A binder for this site on the Streptosporangium adenylate/guanylate cyclase domain-containing protein faced a mixed chemical problem. Helices, a strand edge and a loop presented nonpolar side chains, charges and exposed backbone close together, and covering any polar group meant paying for the water it lost.

The target sequence: MTTHSPAPRSATRHTPLDADEMARSELAFSPLVTEHLLASGRFRVTAETPDMVELFQRVARRVGDTLGRPVVSYANGRDIVIAFPSI

The starting design, a 73-residue minibinder: SKVEEEMEEVIKEIAKELEKERGSKAAKIKTEDKSPDGRLWVIIIYLKNGEVFGYVITLDEEGIATAHPLKIN

Computed backbone of the complex, before any changes:
Amino acid sequence: MTTHSPAPRSATRHTPLDADEMARSELAFSPLVTEHLLASGRFRVTAETPDMVELFQRVARRVGDTLGRPVVSYANGRDIVIAFPSI
Amino acid sequence: SKVEEEMEEVIKEIAKELEKERGSKAAKIKTEDKSPDGRLWVIIIYLKNGEVFGYVITLDEEGIATAHPLKIN
Repeated sequence: MTTHSPAPRSATRHTPLDADEMARSELAFSPLVTEHLLASGRFRVTAETPDMVELFQRVARRVGDTLGRPVVSYANGRDIVIAFPSI
Repeated sequence: SKVEEEMEEVIKEIAKELEKERGSKAAKIKTEDKSPDGRLWVIIIYLKNGEVFGYVITLDEEGIATAHPLKIN
């Protein structure tokens, strides 16, 4: 019995991440963001949903705590920048 | 497993749609994480044109997949 084989477009409908999914995603993206911060001082992402904005704000806090360094995050619409503070 | 097979099919469809939308073939698809039950995957798609996209993908028990796209600049 095939499950309801949803079209890829239905796969992009926003179903909010539950708490466990959010936490796993936060952990999964933290190394990528850390790598970008250490390499160039910032990470930029365009997020298509409010869940993803929340996710990267949580990632920024986690990465700052892990590195023991101040990390700022700010959003302009769907664009999120995570960076070490400027001088 | 059957859930992983369904999720792999979802990822193939996501990649096809992305290639069509951006006019570029995928050079690499990297899986950053899979939940233990296989119902949440975090993937990164690197296009040959240099663009990078991330996806958080969930598959519910009814078989409905939800993808959260991220353009990584």

All the structures and binding effects here were computed, and none was measured. Each variant was made from the best design so far, called the reference, and compared with it. Substitutions always refer to the binder.

The first substitution, P69K, replaced a proline in the binder's fourth strand that rested against target E48. Compared with the starting design, the binder carrying P69K showed a predicted gain in affinity and became the reference. K69 kept the contact and added a backbone-to-backbone hydrogen bond with E48. Proline lacks an amide hydrogen, so better strand pairing may have contributed, as may the lysine side chain itself.

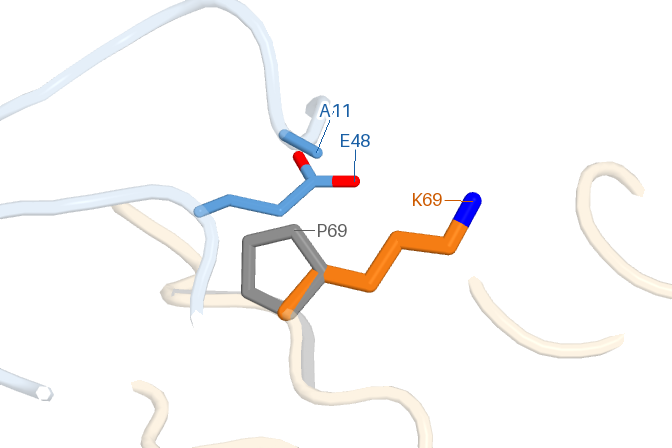
P69K near target A11 and E48, with the old side chain in gray, the new one in orange and target residues in blue. These views use one predicted model apiece and draw its polar contacts as dashes; a bond that most other predictions lack is treated as absent in the text.

K69N exchanged that lysine, with its contact and backbone bond to target E48, for a shorter, neutral residue. Following K69N, the modelled complex was less stable, so lysine stayed. N69 still touched E48, but the hydrogen bond disappeared, and binder H68 lost contact with target L17. Since asparagine also has a backbone NH, simply removing proline seemed insufficient.

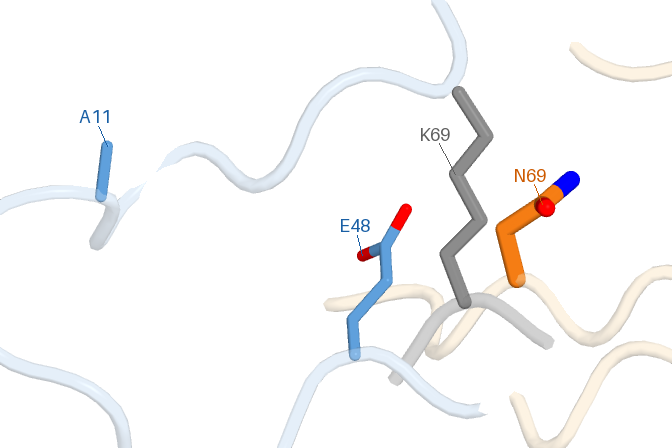
K69N beside target A11 and E48.

D33N neutralized a first-strand aspartate that lay against target R24 and A28 and formed a salt bridge with the arginine. Versus the reference, this variant was predicted to be the weaker binder. N33 retained only the A28 contact. The two side chains are nearly the same size, which pointed to the missing charge as the cause.

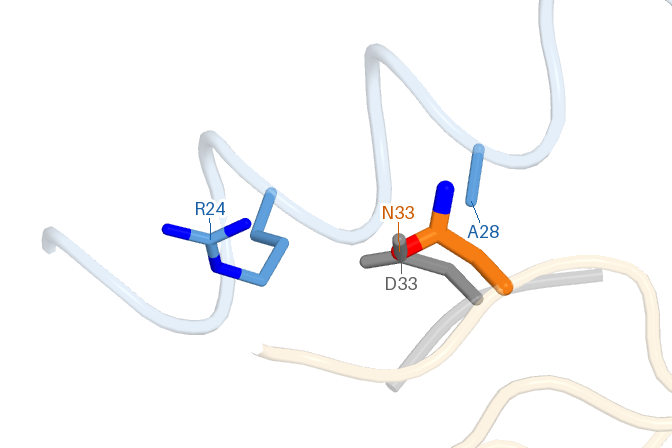
D33N with target R24 and A28.

I64T/H68K changed two fourth-strand residues. I64 grazed target R13, while H68 touched target L17 and M52 and hydrogen-bonded to the T15 backbone. In comparison to the reference, this binder showed essentially no change in computed affinity and was not kept. K68 preserved the histidine's contacts and added a salt bridge to target D51, and T64 skimmed target R9. Binder K69 lost its hold on target E48, however, so gains and losses may have cancelled.

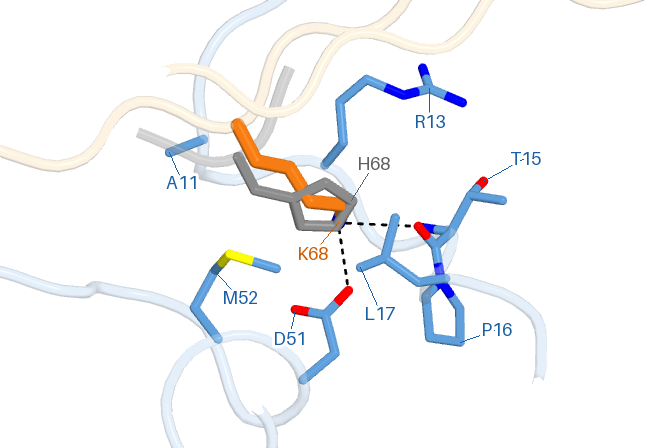
H68K among target T15, L17, D51 and M52.

S35W put tryptophan in place of a loop serine that leaned on target R24. Following S35W, the complex was predicted to be less stable. W35 spread across target D20, E21 and R24, making the contact broader. All three are charged, and shielding them from water with an indole may have cost more than the packing returned.

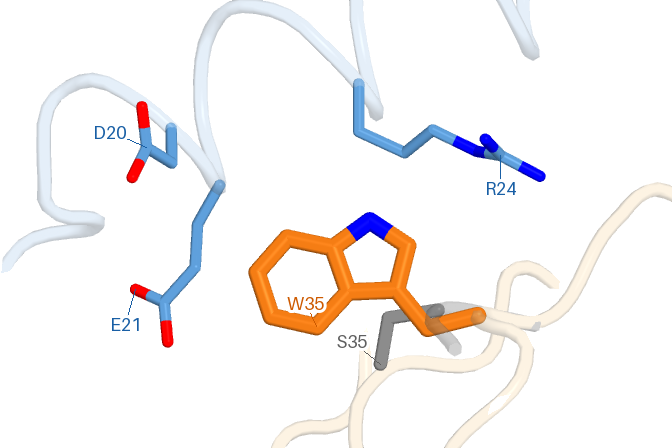
S35W next to target D20, E21 and R24.

T66S/H68Y returned to the fourth strand. T66 lay along target R13, H14 and T15 and hydrogen-bonded to T15, while H68 contacted target T15, L17 and M52. Versus the reference, the variant was predicted to be the stronger binder, and both substitutions were carried forward. S66 bonded to the backbone of target R13 and T15. Y68 kept the histidine's contacts, reached target H14 and T49, and hydrogen-bonded to D51, although binder K69 lost its backbone bond. A larger ring with a polar tip plausibly suited this mixed surface, but neither substitution was tested alone.

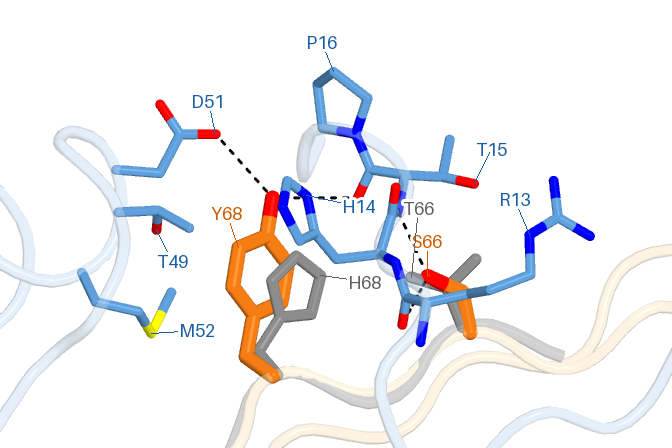
T66S/H68Y with target R13, H14, T15, T49, D51 and M52.

E9Y replaced a glutamate in the binder's first helix that had no lasting contact with the target. Compared with the new reference, the binder carrying E9Y showed a large loss of predicted affinity. Y9 found no steady partner either, and binder I44, S66 and Y68 lost interactions with target F29, T15 and T49, respectively. The contacts at position 9 did not explain so large an effect.

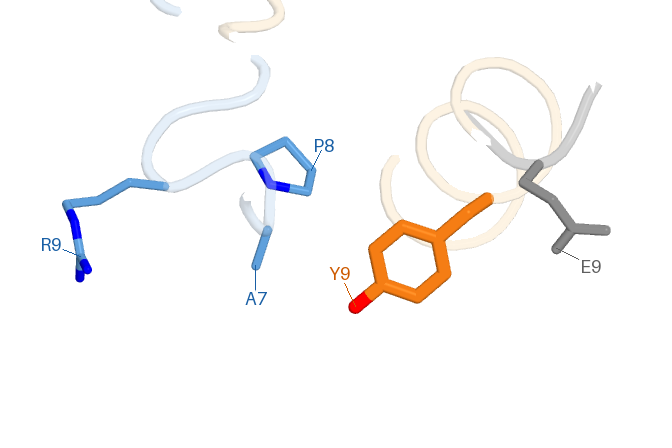
E9Y shown with target A7, P8 and R9.

One helical turn along, E13Y replaced a glutamate that only brushed target R9. Following this substitution, the computed complex was less stable. Y13 settled against target A7 and P8, so the contacts offered no obvious reason. Losing a negative charge near an arginine was one possibility.

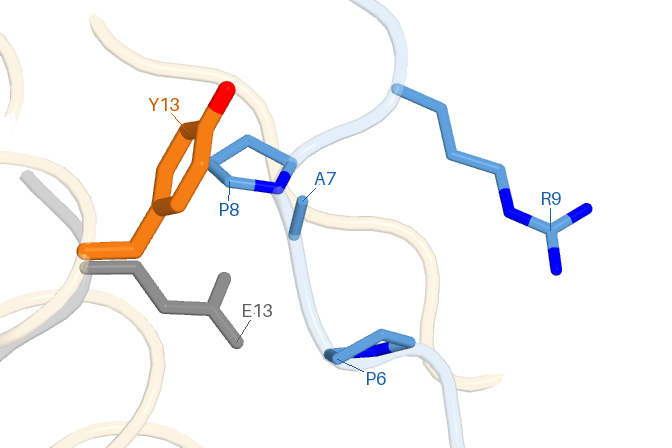
E13Y alongside target P6, A7, P8 and R9.

I64M put a flexible, unbranched side chain where isoleucine made glancing contact with target P8 and R13. Versus the reference, the variant was predicted to bind about equally well, and isoleucine stayed. M64 lay more fully against R13, while binder I44 lost contact with target F29. This peripheral position appeared tolerant.

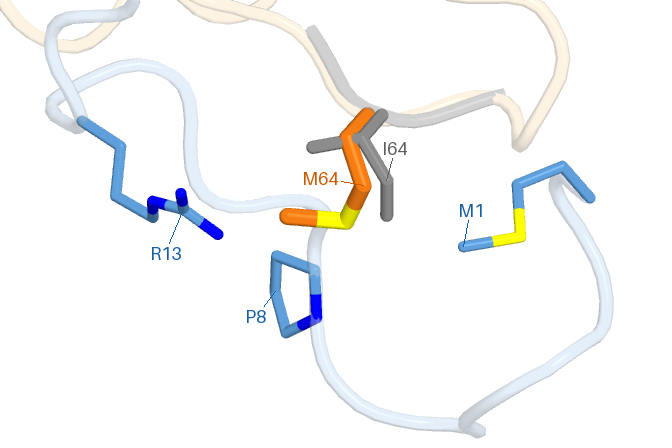
I64M with target M1, P8 and R13.

L70D swapped in aspartate for a fourth-strand leucine surrounded by target F29, V45, A47, M52 and F56. Relative to the reference, the binder carrying L70D lost predicted affinity. D70 reached only M52 and F56, and nearby binder S66 and Y68 lost hydrogen bonds to target T15 and D51, respectively. The likely penalty was a carboxylate in a nonpolar pocket with nothing to balance its charge.

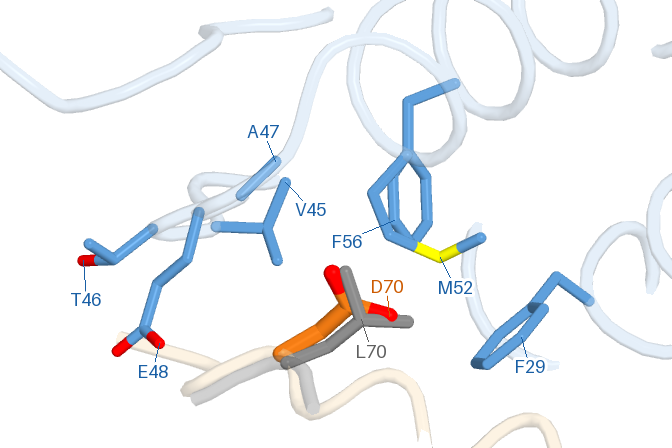
L70D amid target F29, V45, A47, M52 and F56.

V56D/K71A altered a third-strand valine that touched target L17 and F29, and a lysine whose backbone paired with target T46. Following both substitutions, the complex was predicted to be far less stable. No reliable binding arrangement emerged, leaving no new contacts to interpret. Alanine can still make backbone bonds, so burying aspartate was the more natural suspect, though the effects were not separated.

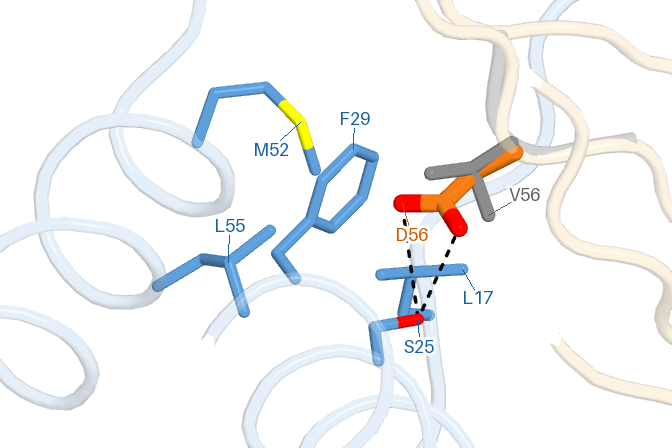
V56D with target L17, S25, F29, M52 and L55.

E17W/P36S changed two marginal contacts, a helix glutamate just reaching target A11 and a loop proline just reaching target R24. Versus the reference, this variant was expected to be much the weaker binder. W17 lay on target P8 and R9, and S36 remained marginal. Elsewhere, binder I44, V56 and S66 lost interactions with target F29, L17 and T15, respectively. Either the bulky ring or a looser loop could have disturbed the fit.

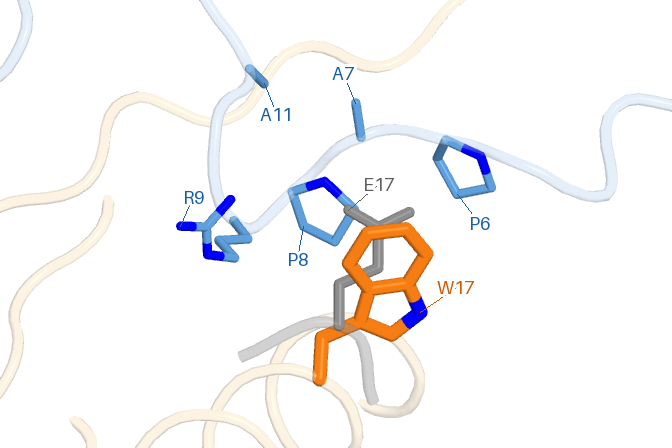
E17W near target P8, R9 and A11.

S35D/T58Y replaced the serine against target R24 and a third-strand threonine in light contact with target L17 and E21. In comparison to the reference, this binder showed a large drop in computed affinity. It could not be placed on the target with confidence. Tyrosine might have crowded the interface, or aspartate might have been repelled by target D20 and E21, but both ideas remained conjecture.

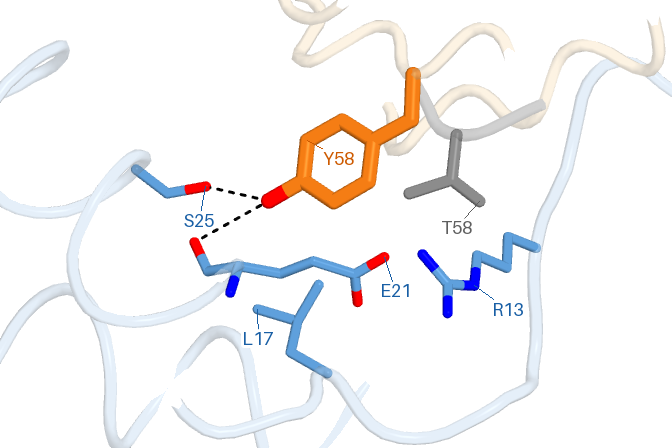
T58Y with target R13, L17, E21 and S25.

V42F/S66F introduced two phenylalanines. V42, in the second strand, sat against target S25, A28 and F29, while S66 touched target H14 and bonded to the backbone on either side of it. Following these substitutions, the modelled complex was much less stable. F42 kept the same neighbours, but F66 merely grazed target R13. The binder shifted, and its D33 and K34 lost their salt bridge and hydrogen bond to target R24. Excess bulk and the missing serine hydroxyl could both have contributed.

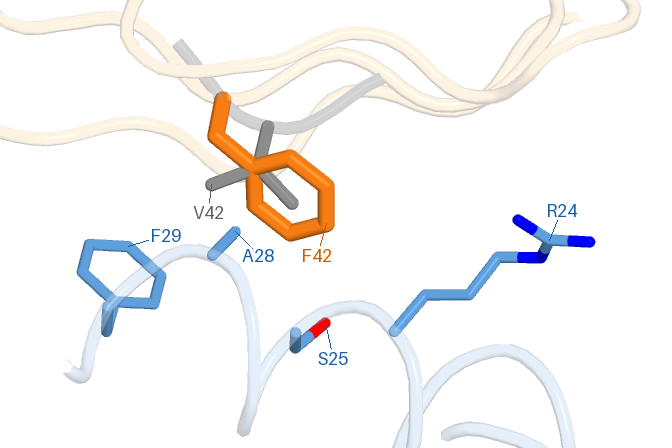
V42F beside target R24, S25, A28 and F29.

E32L replaced a first-strand glutamate that scarcely reached target A28. Versus the reference, the E32L variant was predicted to be a far stronger binder, and it became the new reference. Binder L32 nestled against target A28 and F29. Binder E17 also gained a salt bridge to target R9 and binder L40 met target R24, though binder I44 left F29. Leucine probably covered a nonpolar patch of helix that a carboxylate had suited poorly.

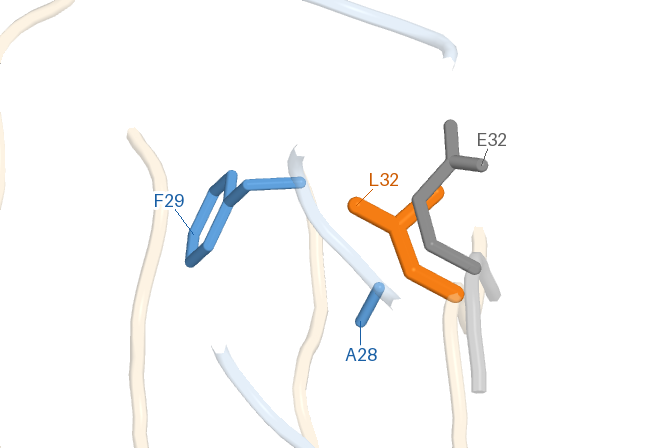
E32L facing target A28 and F29.

Y68L removed the tyrosine that contacted target H14, L17, T49, D51 and M52 and hydrogen-bonded to D51 and the T15 backbone. Compared with the updated reference, the binder carrying Y68L showed a loss of predicted affinity. L68 still touched H14, L17 and M52 but made neither hydrogen bond. This suggested that the position rewarded reach and polar bonding as well as nonpolar contact.

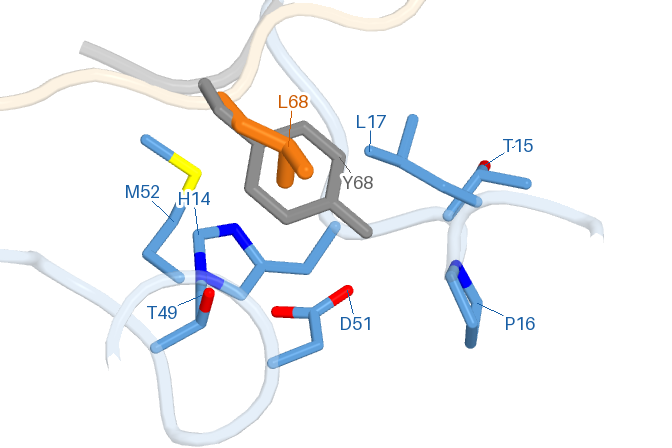
Y68L among target H14, T15, L17, T49, D51 and M52.

V42I/K71R changed the valine on target S25, A28 and F29, and the lysine paired with the backbone of target T46. Following these substitutions, the computed complex was about equally stable, and the reference stood. I42 and R71 reproduced the old contacts. An extra methylene apparently fitted at position 42, and a backbone bond need not distinguish lysine from arginine.

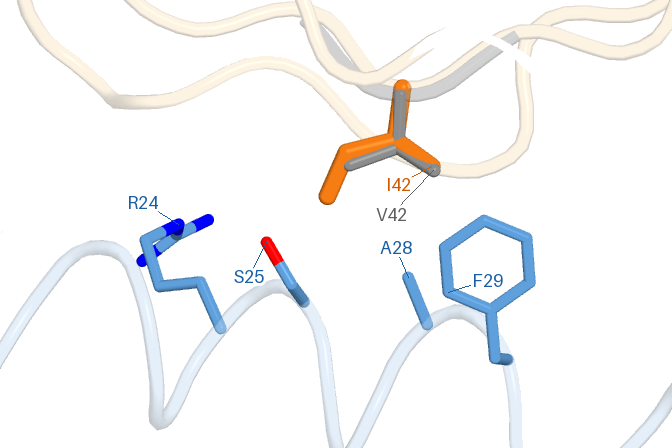
V42I with target R24, S25, A28 and F29.

D33E lengthened the acidic side chain that formed the salt bridge to target R24. Versus the reference, this variant was predicted to be about as good a binder and was not adopted. E33 kept the bridge and touched target A28, while binder K34 lost its hydrogen bond to R24. Taken with D33N, this suggested that charge mattered more than length.

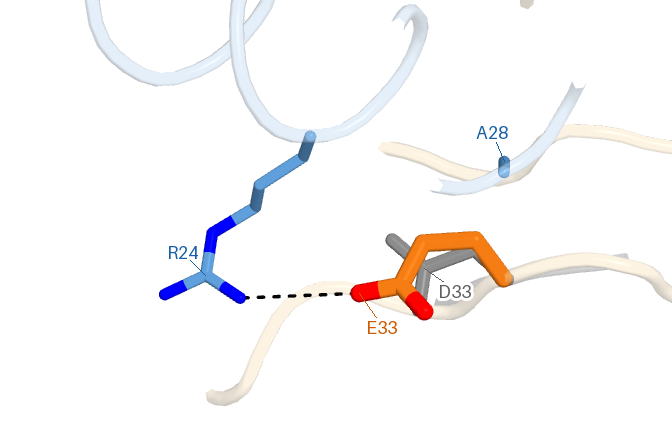
D33E beside target R24 and A28.

L32F/Y68L enlarged the binder leucine on target A28 and F29 and again removed the tyrosine bonded to target T15 and D51. In comparison to the reference, this binder showed a large loss of predicted affinity, and no trustworthy bound structure was obtained. Y68L alone had cost less, so phenylalanine probably added to the damage, perhaps by fitting poorly against the helix. L32F was not tested by itself.

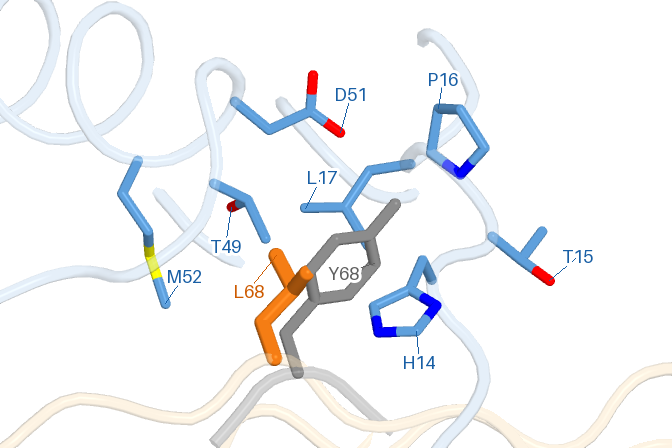
Y68L, from the L32F/Y68L variant, with target H14, T15, L17, D51 and M52.

The best design overall was E32L/T66S/H68Y/P69K, which had a confidently modelled interface and was predicted to bind far better than the start.

Its sequence: SKVEEEMEEVIKEIAKELEKERGSKAAKIKTLDKSPDGRLWVIIIYLKNGEVFGYVITLDEEGIASAYKLKIN

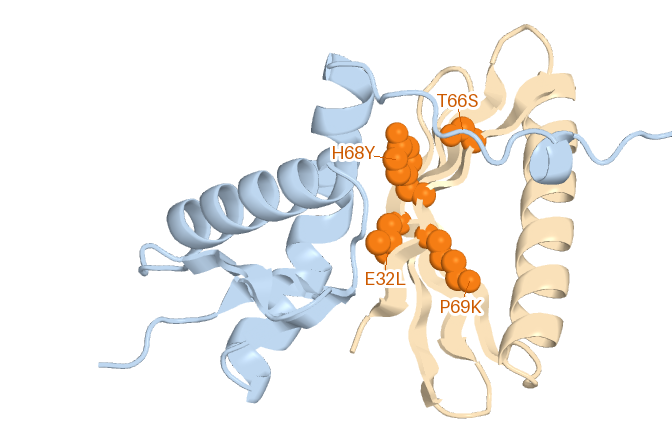
The whole final complex, with the target in pale blue, the binder in pale orange and side chains that differ from the start as orange spheres.

The predictions favored a binder sheet with an aliphatic centre. Binder L32, V42 and V56 gathered around target F29, and binder L70 filled the pocket lined by target F29, V45, A47, M52 and F56. Around that centre, they favored specific polar partners: an acid at binder position 33 for target R24, a small hydroxyl residue at 66 for the target loop backbone, and tyrosine at 68 to span target T15 and D51. Lysine was preferred to proline or asparagine at 69, while the backbones of binder K71 and N73 paired with target T46 and R44.

The main things to avoid were carboxylates facing the nonpolar surface, at binder positions 32, 70 and probably 56, and the loss of the charge at 33 or the hydrogen bonds at 68. New aromatics were also disfavored at 9, 13 and 35, as were the paired substitutions that placed them at 17, 32, 42, 58 or 66. Extra contact alone did not reliably improve predicted binding, which seemed to depend on matching each side chain's size and polarity to the patch beneath it.